Student: The target is a glyoxalase/fosfomycin resistance/dioxygenase domain-containing protein from Bacillota.

Target sequence: MSKLYPYIYCEDARKQAAFYAEALGGAIESVQTYEAFPGANNPNGVLHLVLQAAGQTFYMADAETVRRGNGMDLVLEFATEEEAAQAFGRLSEGGSVIMKFERMFWGAMFGRLIDPFGVRWQISAEPSV

Starting antibody Fv, numbered sequentially along each chain: VH: QVQLQESGPGLVKPSETLSLTCTVSGFPVSSHSLHWVRQAPGKGLEWLGVILTSGSTFYNTPFTSRLTISVDTSKNQFSLKLSSVTAADTAVYYCARSAFGVIDHWGQGTLVTVSS VL: EIVLTQSPDFQSVTPKEKVTITCRASQSVSDLLHWYQQKPDQSPKLLIKHASELASGIPSRFSGSGSGTDFTLTINSLEAEDAATYYCQQFLVTPYTFGQGTKLEIK

This is the structural model for those sequences.
């Protein structure tokens, strides 16, 4: 079976991955650096980082310049409104809100944001009882 | 008020399985990452492992074959099982939770002695 | 695995003195470095989070600094109640690790 993983290029992958781990209750599983390659310009730079967050594996790496478009959002669906509200608030700190996190006509809580690193997110949850 | 409390046998025989339970209150076990840390008498702190809100687990390298951390959401508890213990596993065992990238609450700790 | 090396292992100090404890990481941990205080027969207590932020209820005589690999905990005017063992901990990448500890005693 095939699997799809987000691969997020970062100007500072350690900082960005730590932000997601804190925001989503995840953990950085591994950090592989350019130290393994002789003559690397930045041996401490992140070649490949594995982040586990919100039940999803993310791959990340350092890049000198990152340009993000507006045509792709990452969607997280949470089991509870409380988890979703926390994630929305934390991910949007230092970023911007595209759509406020509020109840939609179909009953789910939903919002859209751009995090402080320019990554776009949609956050939703089923109604609480 | 957030509270964590360890429970389990204080004495375990060599080669058997050490089994501890952490009962939490003030938050659901499913809402935070949950850790076990130990401290051998007179020694420093040793991180054993974590279970994330997703159910994923990460264990410290020496324990990957012997350690299991699991959650029981119905009892609001999480547990540790450490198989094939030796005297080197004698320690105070702490359960803990983390939030915002830091361990913010610790249990009282429980001494487990591994002795014949 | 990231190794944290504290210095010194032990220090006997006089009240009112300034005390400095260092923690060096084997690779960058960004600012995901925390300090804990542990008094005898007690659980560890969070002291400094994210290298420099005081935890709730911690006196202002404690401060932390650093980023990357080199970190410092400072007690600006030591009090008798500060006699304890201090641990740094990295929380960047699993396995999470602690320094070996620094024990402070009052002369």

Tutor: The structures and binding effects are all predicted, not measured, and may be mistaken.

Student: Do heavy-chain F58V and G101D together reduce affinity for the target?

Tutor: Yes, predicted affinity falls sharply. In the starting design, our template, F58 rests against target A27, E29 and Q52, while G101 grazes target E22. The mutant has no reliable pose. Valine may be too short, or aspartate may repel E22, but the two effects cannot be separated.

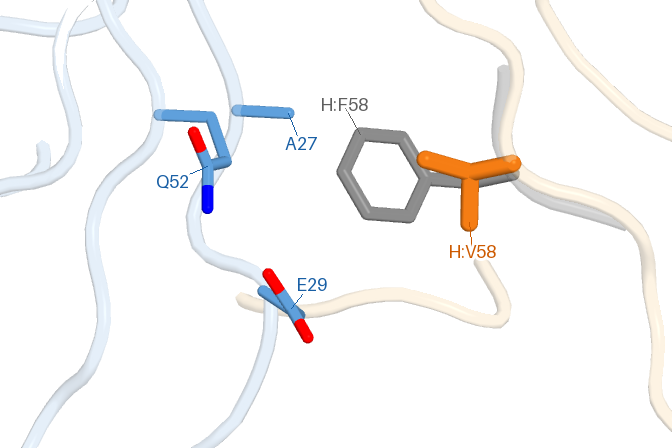
Heavy-chain F58V overlaid on the template's pose by target A27, E29 and Q52, with the old side chain gray, the new one orange and target residues blue. The close-ups each come from a single predicted structure, whose polar contacts are dashed; some don't hold up in repeat predictions, and the text doesn't count them.

Student: Is light-chain V93Y enhancing, neutral or detrimental for affinity?

Tutor: Strongly detrimental, by prediction. V93 fits against target I28, S30 and V31, and with tyrosine no dependable pose emerges. The ring is probably too bulky for that spot, and the template stays.

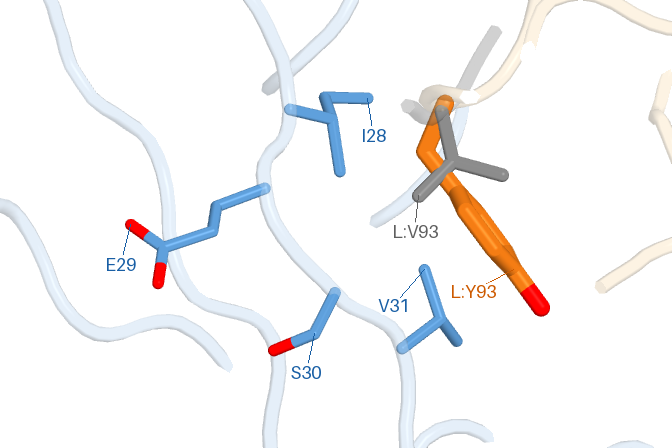
Light-chain V93Y beside target I28, E29, S30 and V31.

Student: With heavy-chain F100K and light-chain S28D, would the complex be more or less stable?

Tutor: More stable, as modelled, and this mutant becomes the template. F100 lies against target R90, whereas K100 lies against target E22. S28 simply touches target R14, while D28 adds a salt bridge and a backbone hydrogen bond to it, and also touches and hydrogen-bonds to target N44. Each mutation puts a charge near its opposite, which plausibly helps, but neither can take the credit alone.

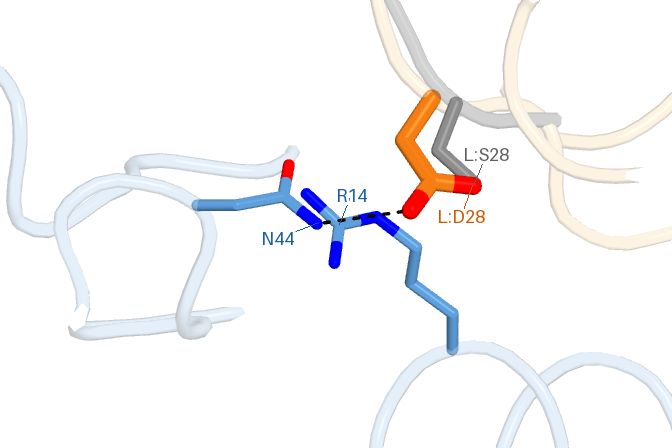
Light-chain S28D with target R14 and N44.

Student: Should heavy-chain S33F count as a downgrade from this template?

Tutor: Yes, a predicted downgrade. S33 only brushes target G25 here. Phenylalanine covers target G25 and G26, and the heavy-chain G101 backbone gains a hydrogen bond to target E22. However, light-chain L32 leaves target A18, and light-chain T94 loses a hydrogen bond to the target I28 backbone. Making room for the ring may disturb the fit elsewhere.

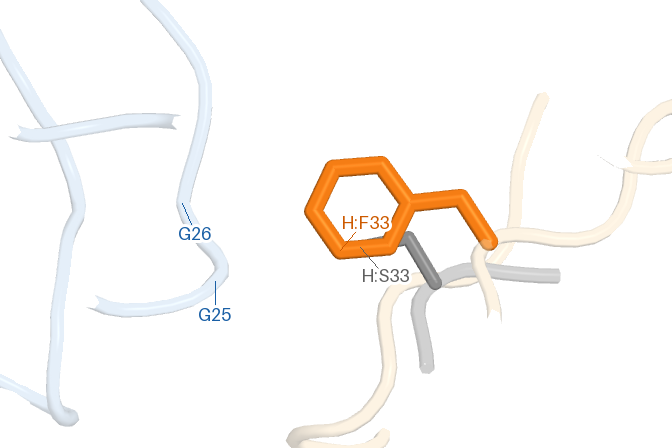
Heavy-chain S33F beside target G25 and G26.

Student: Does light-chain V93Y reduce affinity when made in the current template?

Tutor: Yes, it greatly reduces predicted affinity. Tyrosine meets target I28, S30 and V31 just as valine does, but its light-chain neighbours suffer: L92 loses contact with I28, and T94 loses a hydrogen bond to the I28 backbone. This suggests that extra bulk pries the loop away from the target strand.

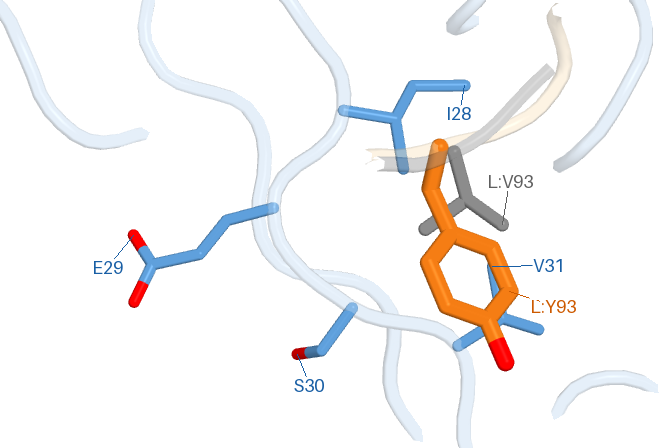
Light-chain V93Y with target I28 through V31.

Student: How would you classify heavy-chain F58L: enhancing, neutral or detrimental?

Tutor: Enhancing, in the prediction, so it enters the template. Leucine keeps the contacts with target E29 and Q52 and gives up target A27. Light-chain T94 gains a hydrogen bond to the E29 backbone, so the smaller side chain may let that loop settle. The improvement comes even though light-chain D28 loses its salt bridge and backbone hydrogen bond to target R14, and light-chain L32 draws back from target A18.

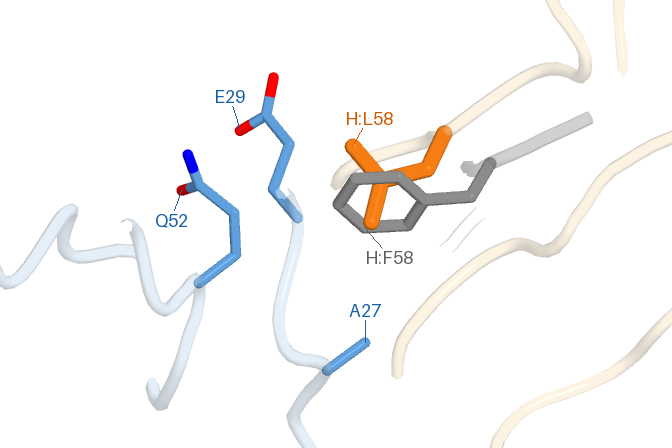
Heavy-chain F58L near target A27, E29 and Q52.

Student: If light-chain L32F goes in, is the complex more or less stable?

Tutor: About equally stable, as computed. L32 hardly reaches target A18, while phenylalanine sits against it, and light-chain D28 regains its backbone hydrogen bond to target R14. These added contacts bring no clear benefit, so L32 stays.

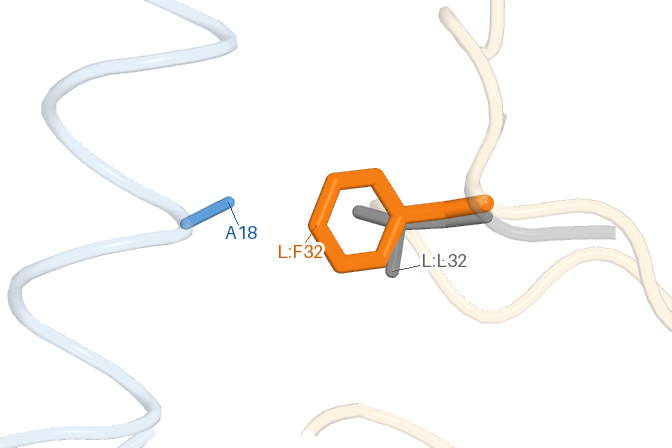
Light-chain L32F next to target A18.

Student: Is light-chain D28E a downgrade?

Tutor: No, the prediction is essentially a lateral move. Aspartate touches target R14 and N44 and hydrogen-bonds to N44. The longer glutamate keeps both N44 interactions but loses R14, which suggests that this R14 contact matters little in the present template. D28 remains.

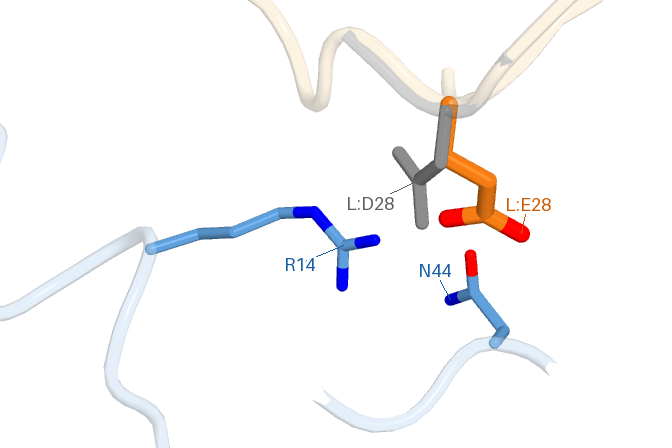
Light-chain D28E with target R14 and N44.

Student: Does light-chain L92W reduce affinity?

Tutor: No, it leaves predicted affinity about as it is. Leucine contacts target R14 and I28. Tryptophan keeps those and extends to target V31 and L49, while light-chain D28 recovers its backbone hydrogen bond to R14. There seems to be room for a large ring but little reward, and the template keeps leucine.

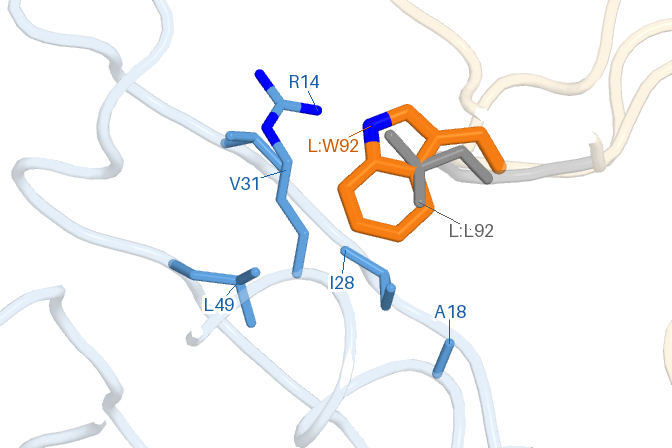
Light-chain L92W among target R14, A18, I28, V31 and L49.

Student: Is the effect of heavy-chain S33N enhancing, neutral or detrimental?

Tutor: Enhancing, as modelled, and it is carried forward. Where serine skims target G25, asparagine sits against it and hydrogen-bonds to the backbone of target G26. Glycines leave their backbone accessible, so a modest polar side chain probably suits this loop better than phenylalanine, which also reaches it but cannot make that bond.

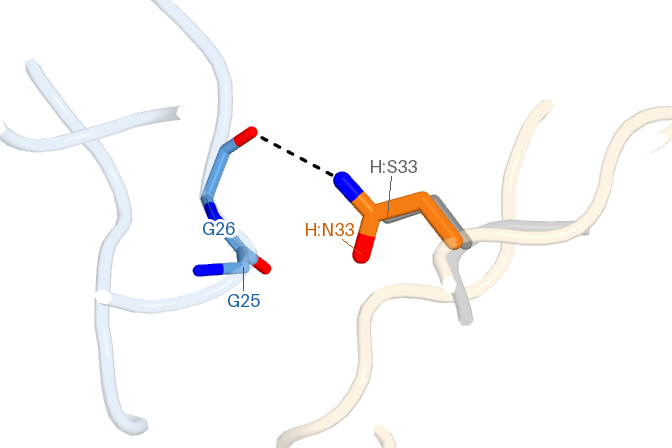
Heavy-chain S33N beside target G25 and G26.

Student: Would heavy-chain L52H with light-chain T94H make the complex more or less stable?

Tutor: Far less stable, by prediction. L52 rests on target G26 and Q52, and T94 hydrogen-bonds to the backbone of target I28 and E29. In the mutant the pose shifts. H52 contacts target L24 and G25 and bonds to the backbone of target E22, A23 and G25, while H94 only grazes target A27.

On the heavy chain, S31 gains a backbone hydrogen bond to target R90, N33 trades target G25 and G26 for bonds to E22, and T53 loses its bond to G25. The new bonds apparently cannot replace the original grip, though neither histidine can be blamed alone.

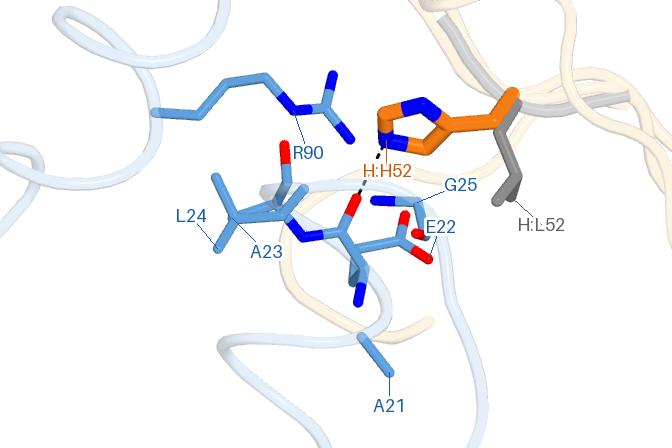
Heavy-chain L52H, with the template overlaid on the mutant's pose, near target A21 through G25 and R90.

Student: Should we consider heavy-chain K100I a downgrade?

Tutor: No, it is expected to be a sideways step, and K100 stays. Both residues lie against target E22 and hydrogen-bond to it through their own backbone. The positive charge therefore looks dispensable, even beside a glutamate.

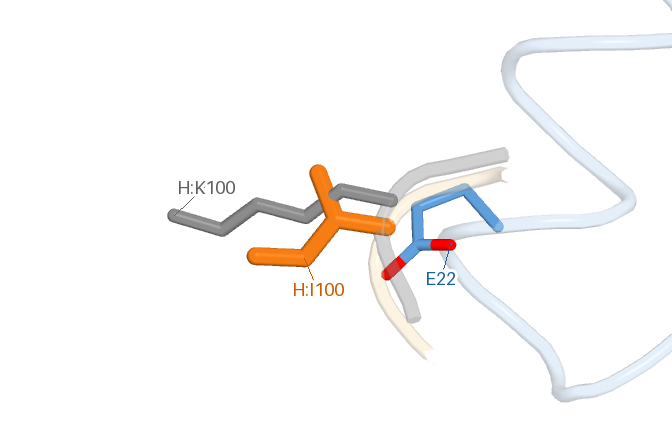
Heavy-chain K100I next to target E22.

Student: Does light-chain T94N lower affinity?

Tutor: Yes, it lowers computed affinity, so threonine is kept. Asparagine preserves the backbone-to-backbone bond with target I28 and touches target E29, but loses threonine's other hydrogen bonds to the backbone of both. Heavy-chain K100 also stops resting against target E22. Threonine's hydroxyl seems to meet this strand with a geometry that the amide cannot copy.

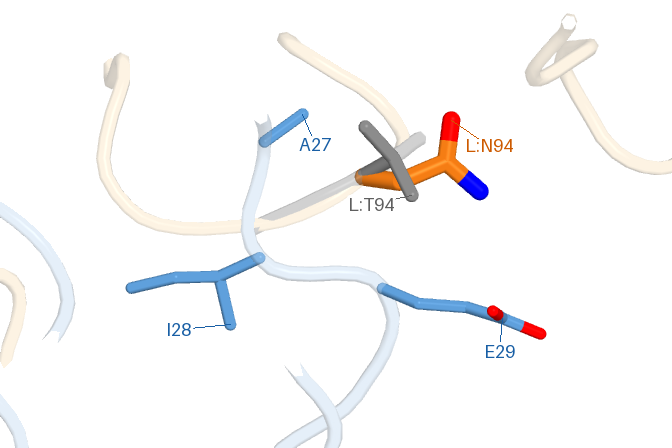
Light-chain T94N by target A27, I28 and E29.

Student: How does heavy-chain G101L classify: enhancing, neutral or detrimental?

Tutor: Enhancing, according to the prediction, and it joins the template. Glycine offers just a backbone hydrogen bond to target E22, whereas leucine lies across target A18, A21 and E22. Covering this alanine-bearing helix face probably outweighs the hydrogen bond that light-chain T94 loses to the target I28 backbone.

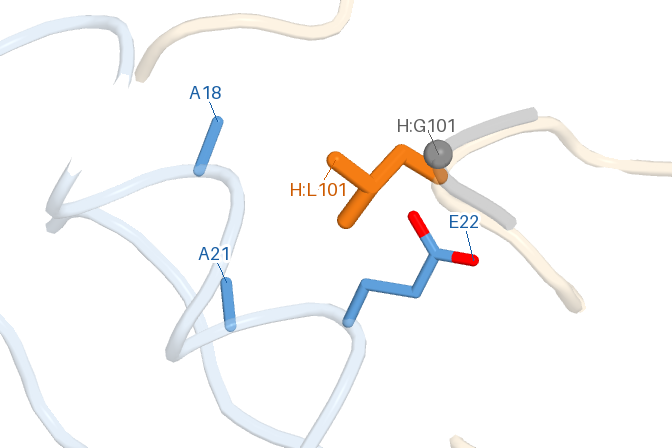
Heavy-chain G101L with target A18, A21 and E22.

Student: Which design is best overall?

Tutor: The one with heavy-chain S33N, F58L, F100K and G101L, plus light-chain S28D. It is predicted to bind far better than the start, with a confidently modelled interface.

Its sequence is: VH: QVQLQESGPGLVKPSETLSLTCTVSGFPVSSHNLHWVRQAPGKGLEWLGVILTSGSTLYNTPFTSRLTISVDTSKNQFSLKLSSVTAADTAVYYCARSAKLVIDHWGQGTLVTVSS VL: EIVLTQSPDFQSVTPKEKVTITCRASQDVSDLLHWYQQKPDQSPKLLIKHASELASGIPSRFSGSGSGTDFTLTINSLEAEDAATYYCQQFLVTPYTFGQGTKLEIK

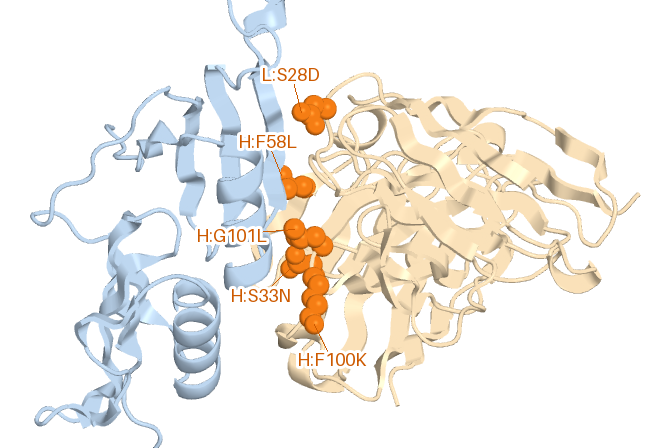
The whole final complex, with the target pale blue, the binder pale orange and side chains that differ from the start as orange spheres.

Student: What does this target want from a binder?

Tutor: The predictions favor a close fit along the target strand from A27 to V31. That means a compact valine at light-chain 93, threonine at light-chain 94 to bond with the strand's backbone, and leucine over phenylalanine at heavy-chain 58. At the target's G25 and G26 loop they favor a hydrogen-bonding asparagine at heavy-chain 33, with heavy-chain L52 and T53 retained nearby. On the target helix they favor a hydrophobic leucine at heavy-chain 101.

Other positions are more forgiving. Light-chain 28 takes either acidic residue, heavy-chain 100 takes lysine or isoleucine, and aromatic rings at light-chain 32 and 92 add contact without a clear predicted gain.

The predictions disfavor bulky rings at light-chain 93 and heavy-chain 33, and asparagine at light-chain 94. They also disfavor two pairs: heavy-chain F58V with G101D, and heavy-chain L52H with light-chain T94H.